Computed mutation series for an antibody Fv against a DUF2249 domain-containing protein

Target, DUF2249 domain-containing protein from Pseudomonadota: MEGSDEILVDARGLAAPEPLERVMDALDTLGPGQTIRLLLHREPFPLYELLAERGYAHATHEDVEGNYVILIRSSHDPTAPPARE
Starting binder, an antibody Fv with heavy chain (H:) and light chain (L:), each numbered sequentially: VH: QVQLVQSGAEVKKPGASVKVSCRASGYTSLNSAISWVRQAPGQGLEWMGWIIPEIGYTDYSQKLQGRVTMTTDTSTNTVYMELRTLQSDDTAVYYCARELRKKEERGEYKYKEVWGQGTTVTVSS VL: DVVMTQSPLSLPVTLGQPASISCRSSQSLPQYYPHANLNWFQQGPGQSPRRLIYKVSNRDSGVPDRFSGSGSGTDFTLKISRVEAEDVGVYYCMQSEYSPFTFGGGTKVEIK

Computed backbone of the complex, before any changes:
């Protein structure tokens, strides 16, 4: 029901660079108040620098199955929680 | 409908550089990577790297790191591969390739990879 | 680098008969949801390469269903259920899990 507030990018198992390609496609459509939920099988360290350079913040956690879940939003979105180290 | 058109054949001397272009005709996403693969005469395929044109992000084969640079001109839908410090064993046909993907009704993706026609680079004294 | 080894190196085939090409990786390719990043390509005489199969068993769009792929771990297979004249050329496997991506040495398919 909250689909308009979140864009799911399930990139688990995709070969590089497709996960990044899909994130960039989603960023092109990201609107105010929206977040991207990115699912990956390994932590995408190179992505974090690219996001920061483009004005996006992220928060990463690992789910119970060992998948990485990365929440991405605009750094300048007043509804976004602060980025964590 | 999507085609990758590469620049023409090149003859170079050892120590020179070559810059091969790959222009996408037809509409494609700039977030879709262009890969480069080369094939020496009578040999198999060797992956060189890829670039995501919109952001300029690259990954290069370690063998070529330091000699290869891939760049983009998004205004012309063109990617360039530059190989420096050429030697005779860089003689090859150089191909660009791009994966096209289309999201289907149920969220599944369909994929098709398109290849350029190849650019022959000959390195001779 | 992950080394990809193909067999046979040369495969003479009879039109209308099945053909099978083997590819072995020097290290296991992890399976993610549910297939490894192992791909197959065909290159006809004088032509650019063409992808046939991605992620072990998925056909690229427009590839005939006589081509199928299978395998896991280190052992992968491409099958052609009924060889046609247009299938001549060199076939390559490629892993796209670990950079640098690496191709097998090729299998030349020709009509006998």

The structures and the changes in binding reported here all came from computational prediction, and none was measured in the laboratory.

1. The mutations H:S29A (CDR-H1), L:Y33N and L:N37D (both CDR-L1) were evaluated together for their effect on binding to the target, and the predicted call against the incumbent was unfavorable. L:N37 had hydrogen-bonded through its side chain to the backbone of target G13 and packed against A15; L:D37 kept only the packing. L:N33 gained a hydrogen bond to the backbone of R12, and H:L30 and H:N31 moved onto D25. H:S29 had no steady contact before or after. The lost bond to G13 may have outweighed the gains, but the mutations were not separated. The incumbent was retained.

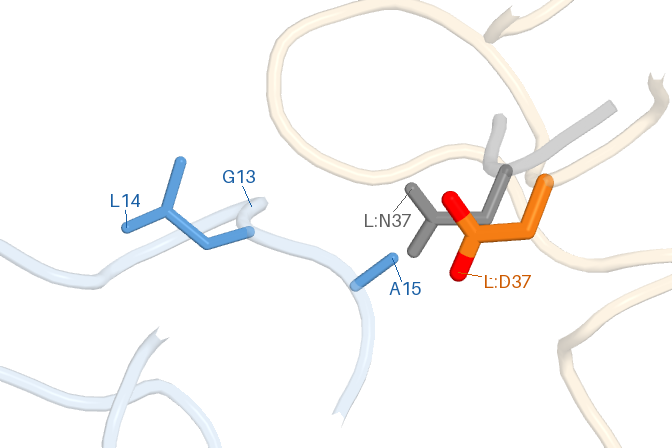
L:N37D near target G13, L14 and A15, with the old side chain in gray, the new one in orange and the target residues in blue. Here and below, any dashes link polar atoms that lie close in one sampled model; the description keeps to bonds found in a majority of the models.

2. Variant H:E108K (CDR-H3), L:H35D (CDR-L1), L:F101H (CDR-L3) gave predicted affinity parity. Positions H:108 and L:35 had no steady target contact with either residue. L:F101 had packed against target A16, whereas L:H101 made only glancing contact there, plausibly because histidine is smaller and more polar. H:L30 and H:N31 gained contacts with D25, which may have compensated. The incumbent was retained.

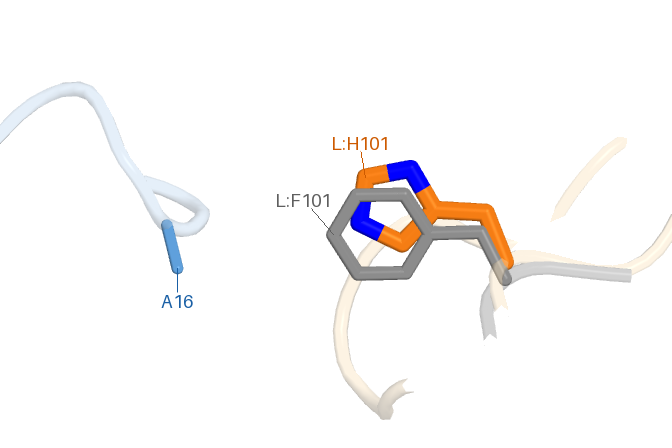
L:F101H near target A16.

3. The next variant combined H:R101K and H:Y109W (both CDR-H3) with L:Y33W (CDR-L1). Verdict: predicted to be an impaired binder. H:R101 had formed salt bridges with target E21 and D25; H:K101 kept the one with E21, lost the one with D25 and packed against E18. H:W109 still packed against R22, as the tyrosine had, and L:W33 shifted from light contact with R12 and G13 to packing on H41. The missing charge pair with D25 is a possible cause. The incumbent was retained.

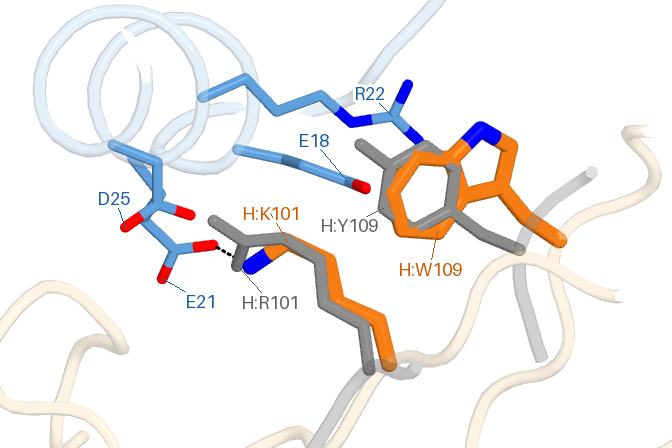
H:R101K and H:Y109W near target E18, E21, R22 and D25.

4. Once H:I52Y and H:I55Y (both CDR-H2) were introduced, the interaction between this binder and the target was predicted to weaken. H:Y52 gave up target P17, stayed on L20 and added E21 and M24. H:Y55 gave up L20, stayed on M24 and R54 and added L50. Elsewhere, H:R101 gained a salt bridge with E18, L:Y33 a hydrogen bond to R12, and L:Y98 packing on R42. The contacts did not explain the loss, since more were gained than given up. The incumbent was retained.

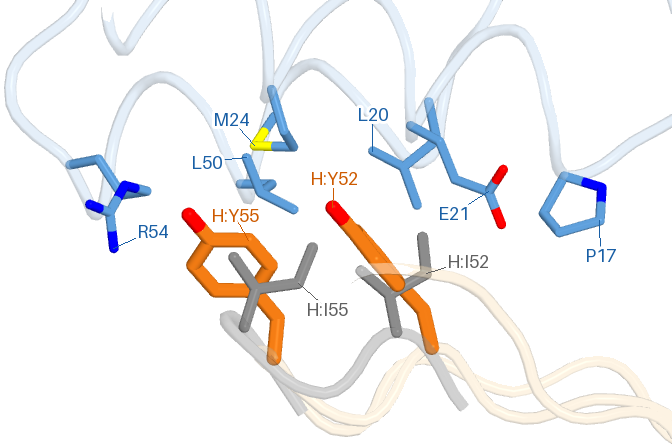
H:I55Y and H:I52Y near target P17, L20, E21, M24, L50 and R54.

5. The mutations H:W50I (CDR-H2) and L:Y33D (CDR-L1) were evaluated for their effect on binding, and the predicted call was unfavorable. H:I50 still packed against target P17, but isoleucine offers a smaller surface than tryptophan, which may have cost affinity. L:D33 lost the light contact with R12 and G13, and the side-chain bond from L:N37 to the G13 backbone also disappeared. A new salt bridge between H:R101 and E18 did not offset this. The incumbent was retained.

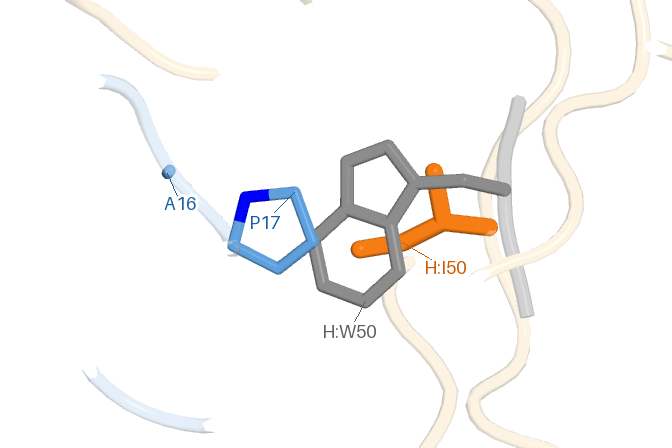
H:W50I near target A16 and P17.

6. Variant H:W50I (CDR-H2), H:Y109Q (CDR-H3) gave a large predicted affinity loss. In the incumbent, H:W50 packed against target P17 and H:Y109 against R22. The model could not place this variant reliably on the target, so its new contacts cannot be read. Both mutations removed an aromatic ring from the interface, a plausible but unseparated cause. The incumbent was retained.

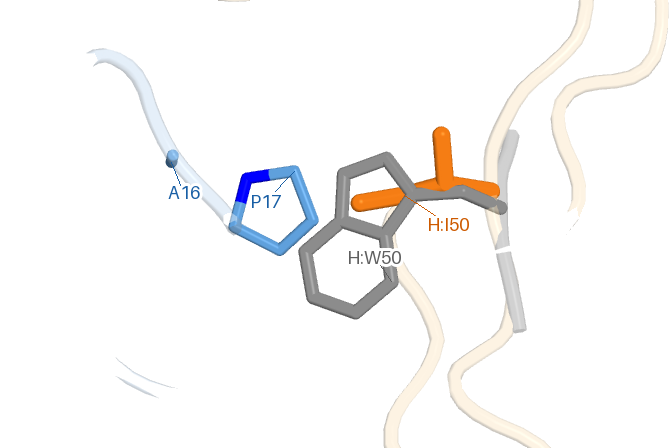
H:W50I near target A16 and P17.

7. The next variant carried H:E99Y, H:R101K and H:Y111H, all in CDR-H3. Verdict: predicted to be a severely impaired binder. H:E99 had sat near the like-charged target residues E18 and E21, and H:Y99 packed against E18 instead. H:K101, however, lost the salt bridges with E21 and D25 and made only light contact with E18 and R22. H:H111 lost the tyrosine's hydrogen bonds to E18 and R22. In CDR-H2, H:I52 left P17 and H:I55 left L20. Loss of charge pairing at H:101 probably contributed, though the mutations were not isolated. The incumbent was retained.

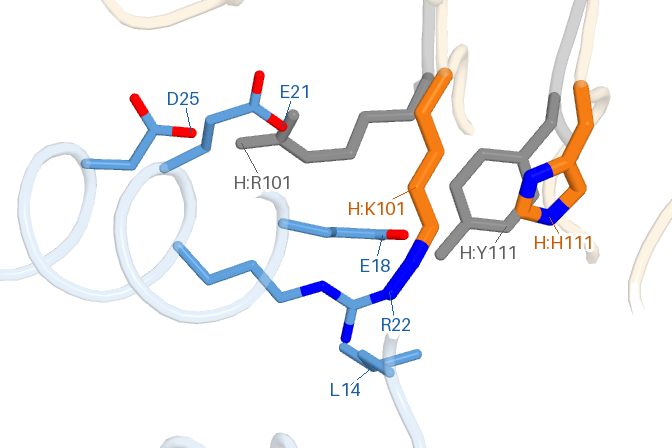
H:R101K and H:Y111H near target L14, E18, E21, R22 and D25.

8. Once H:W50Y, H:I55D (both CDR-H2) and H:R101K (CDR-H3) were introduced, the interaction was predicted to weaken greatly. The incumbent used these positions to pack on target P17, to pack on L20, M24 and R54, and to pair with E21 and D25, respectively. No trustworthy placement was obtained for the variant, so its contacts remain unknown. Charged aspartate is a poor match for nonpolar L20 and M24, which may have been part of the problem. The incumbent was retained.

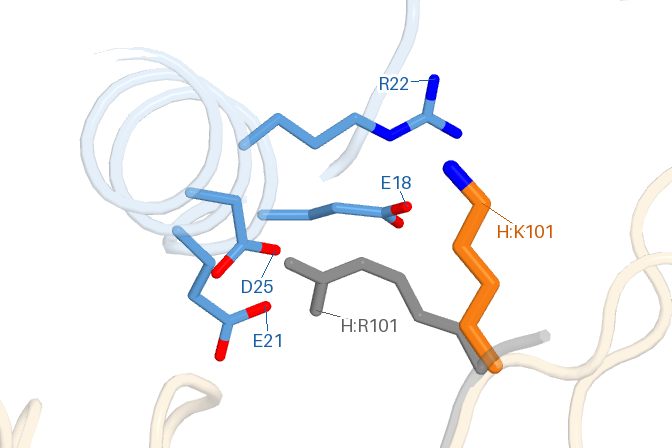
H:R101K, with the variant laid onto the earlier design's pose, near target E18, E21, R22 and D25.

9. The mutations H:S29D (CDR-H1) and L:N37I (CDR-L1) were evaluated for their effect on binding, and the predicted call was unfavorable. H:D29 came close to target D25, which carries the same charge. L:I37 kept the packing on A15 but could not replace the side-chain hydrogen bond to the G13 backbone. Either change could account for the loss, which persisted despite a new salt bridge between H:R101 and E18. The incumbent was retained.

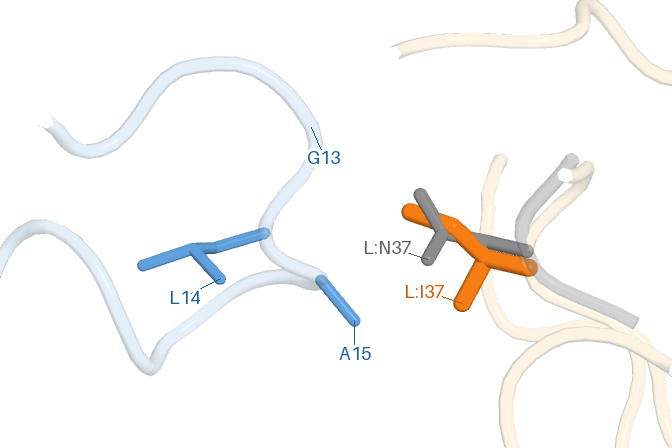
L:N37I near target G13, L14 and A15.

10. Variant H:I52Q (CDR-H2), H:Y111T (CDR-H3), L:Y33K (CDR-L1) gave predicted affinity parity. H:Q52 exchanged packing on target P17 and L20 for packing and a hydrogen bond with E21. H:T111 lost the tyrosine's contacts with E18 and R22, and L:K33 lay near like-charged R12. H:R101 gained packing and a salt bridge with E18 while losing its salt bridge with D25. The new polar contacts may have balanced the losses. The incumbent was retained.

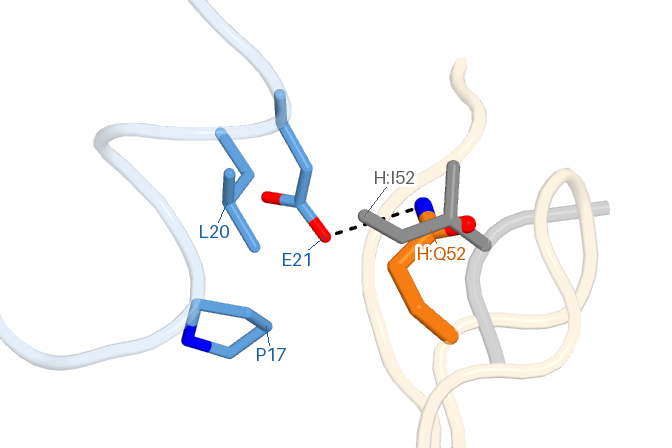
H:I52Q near target P17, L20 and E21.

11. The next variant combined H:S32N (CDR-H1), L:A36P (CDR-L1) and L:F101W (CDR-L3). Verdict: predicted to be an improved binder. L:W101 packed against target P17, where L:F101 had packed against A16; the larger aromatic surface may have helped. H:N32 made the same light contact with E21 as the serine, and L:36 had no steady contact in either form. H:A33 lost its packing on P17 and L:Y32 its packing on G13, so the contacts only partly explained the gain, and no single mutation could be credited. All three were carried forward in the new incumbent.

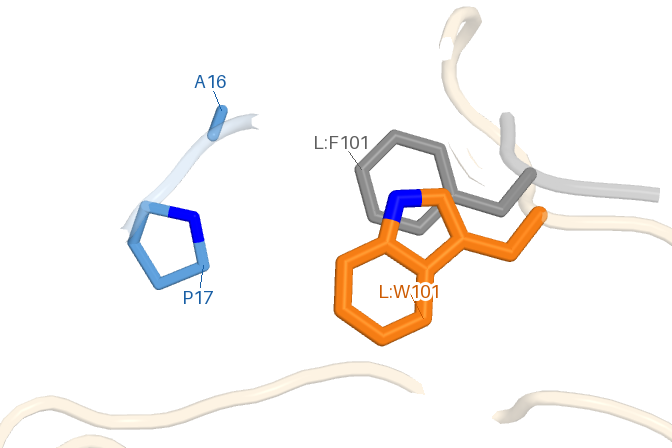
L:F101W near target A16 and P17.

12. Once H:E99R (CDR-H3) and L:S96D (CDR-L3) were introduced, the interaction was predicted to strengthen. H:E99 had stood near like-charged target E18; H:R99 removed that repulsion, a likely though unisolated benefit, and lightly touched A15. L:D96 packed against A15, which the serine had only grazed. H:I55 lost its packing on L20, and L:W101 its packing on P17. Both mutations were carried forward in the new incumbent.

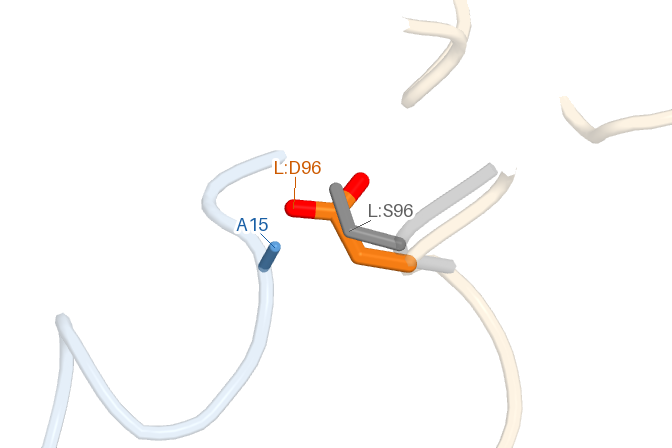
L:S96D near target A15.

13. The mutations H:I52F (CDR-H2) and H:Y111H (CDR-H3) were evaluated for their effect on binding, and the predicted call was unfavorable. H:F52 stayed on target L20 and added E21 and M24, while H:H111 reduced the tyrosine's hydrogen bonds and packing to light contact with E18 and R22. H:E54 gained a salt bridge with target R54, and H:I55 lost M24. The cause stayed open, because H:Y111T had lost the same hydrogen bonds at parity in variant 10. The incumbent was retained.

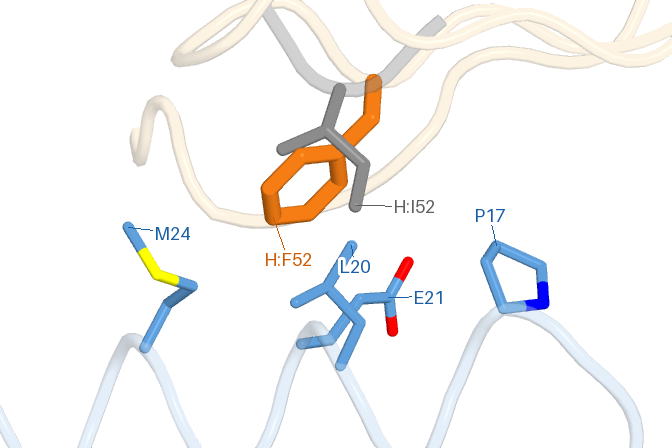
H:I52F near target P17, L20, E21 and M24.

14. Variant H:N32G (CDR-H1), L:E97I (CDR-L3) gave a large predicted affinity loss. L:E97 had formed a salt bridge with target R42; uncharged L:I97 could not, and only grazed A15. This was a plausible main cause, as H:G32 touched E21 as lightly as the asparagine had. Other contacts shifted too: H:R101 exchanged its contacts with E18 for new ones with E21, H:I55 regained L20, and L:N37 lost its bond to the G13 backbone. The incumbent was retained.

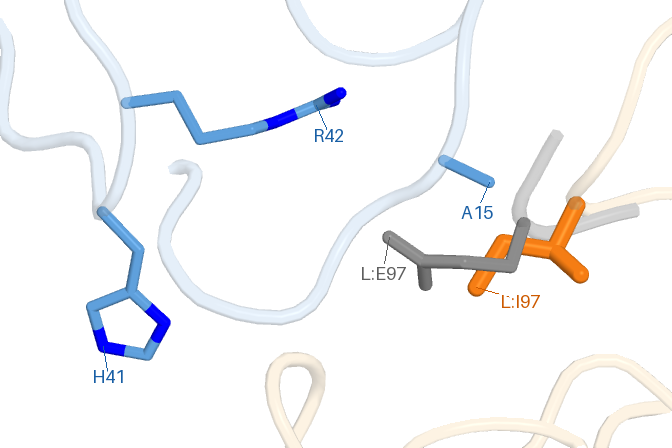
L:E97I near target A15, H41 and R42.

15. The next variant carried H:I55L (CDR-H2), H:R101K (CDR-H3) and L:Y33D (CDR-L1). Verdict: predicted to be an equivalent binder. H:L55, also nonpolar, kept target M24 and R54 and added L20. H:K101 kept the salt bridges with E21 and D25 and the packing on E18, but lost the salt bridge with E18. L:D33 gave up only a light contact with R12. Preserved charge and nonpolar character may explain the parity. The incumbent was retained.

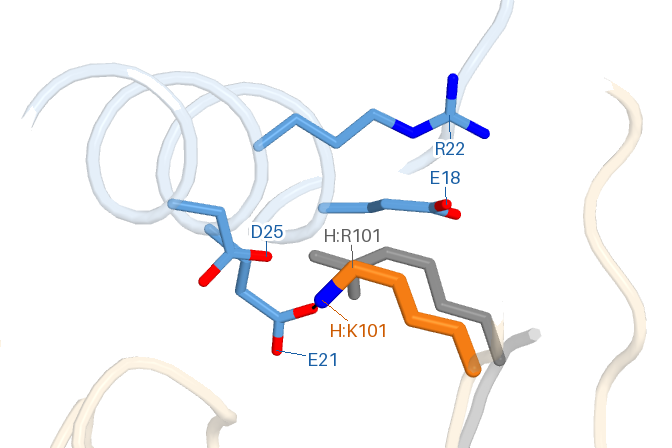
H:R101K near target E18, E21, R22 and D25.

16. Once H:W50V and H:I55D (both CDR-H2) were introduced, the interaction was predicted to weaken greatly. H:W50 had packed on target P17, and H:I55 on M24 and R54. The variant's position on the target could not be predicted with confidence, so no new contacts can be described. A smaller side chain at H:50 and a charged one at H:55 both suited this nonpolar area poorly, though their shares are unknown. The incumbent was retained.

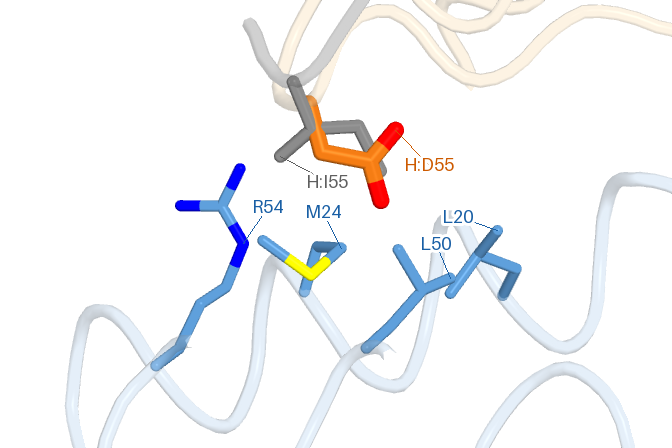
H:I55D, with the variant laid onto the earlier design's pose, near target L20, M24, L50 and R54.

17. The mutations H:N32K (CDR-H1) and H:Y109V (CDR-H3) were evaluated for their effect on binding, and the predicted call was unfavorable. H:K32 packed on target E21 and formed a salt bridge with D25, but H:V109 lost the tyrosine's packing on R22. H:R101 and H:Y111 also lost their packing on E18, and H:E54 came near like-charged D28. Losing the aromatic ring at H:109 may have outweighed the new charge pair. The incumbent was retained.

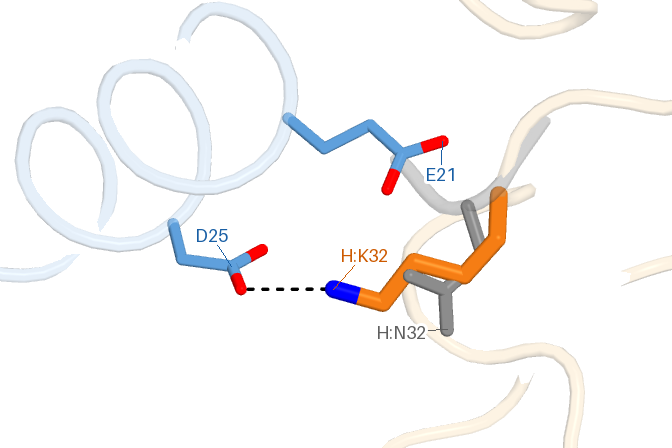
H:N32K near target E21 and D25.

18. Variant H:R101L (CDR-H3), L:P30D (CDR-L1) gave a predicted affinity loss. H:L101 still packed on target E18, but an uncharged side chain could not keep the salt bridges with E18, E21 and D25, the likeliest cause. L:30 had no steady contact in either form. New packing by H:I55 on L20, L:Y33 on G13 and L:W101 on P17 did not compensate, and L:N37 lost its bond to the G13 backbone. The incumbent was retained.

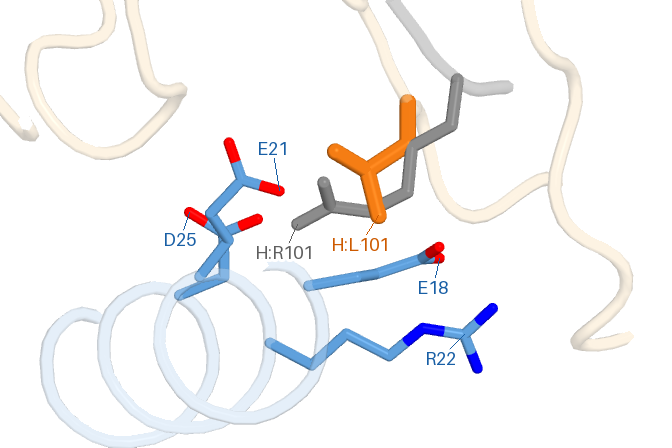
H:R101L near target E18, E21, R22 and D25.

The best design overall was variant 12, which carried H:S32N, H:E99R, L:A36P, L:S96D and L:F101W and was predicted to bind far better than the starting binder: VH: QVQLVQSGAEVKKPGASVKVSCRASGYTSLNNAISWVRQAPGQGLEWMGWIIPEIGYTDYSQKLQGRVTMTTDTSTNTVYMELRTLQSDDTAVYYCARRLRKKEERGEYKYKEVWGQGTTVTVSS VL: DVVMTQSPLSLPVTLGQPASISCRSSQSLPQYYPHPNLNWFQQGPGQSPRRLIYKVSNRDSGVPDRFSGSGSGTDFTLKISRVEAEDVGVYYCMQDEYSPWTFGGGTKVEIK

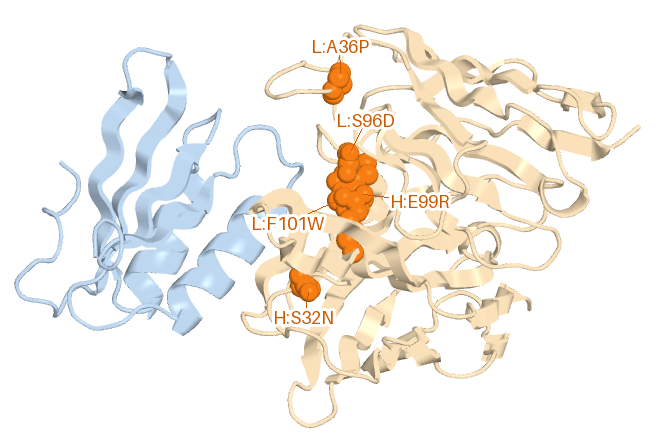
The whole final complex, with the target in pale blue, the binder in pale orange and the side chains that differ from the start as orange spheres.

For this target, the predictions favored a positive charge at H:101, facing the acidic residues E18, E21 and D25. Arginine was the safest choice; lysine reached parity once but otherwise appeared in weaker variants, always alongside other mutations. At H:99, replacing glutamate with arginine accompanied a gain, consistent with avoiding negative charge near E18. L:E97 appeared valuable as the partner of R42.

Tryptophan at H:50, against P17, was favored over every smaller replacement tried. H:55 called for a nonpolar side chain facing M24: leucine was tolerated, tyrosine appeared in a weaker variant, and aspartate appeared only in large losses. H:Y109 was best left in place against R22, as even tryptophan came with a loss. L:N37 was best kept for its side-chain bond to the G13 backbone, because every variant lacking that bond was predicted to be weaker.

Other positions were less clear. H:52 accepted glutamine at parity, while tyrosine and phenylalanine came with losses. H:111 gave mixed results, and L:33 seemed tolerant, with aspartate and lysine each appearing in a variant at parity. Tryptophan at L:101 and aspartate at L:96 accompanied gains but were never tested alone. The main things to avoid were lost charge pairs at H:101 and L:97, a shrunken H:50 and a charged H:55.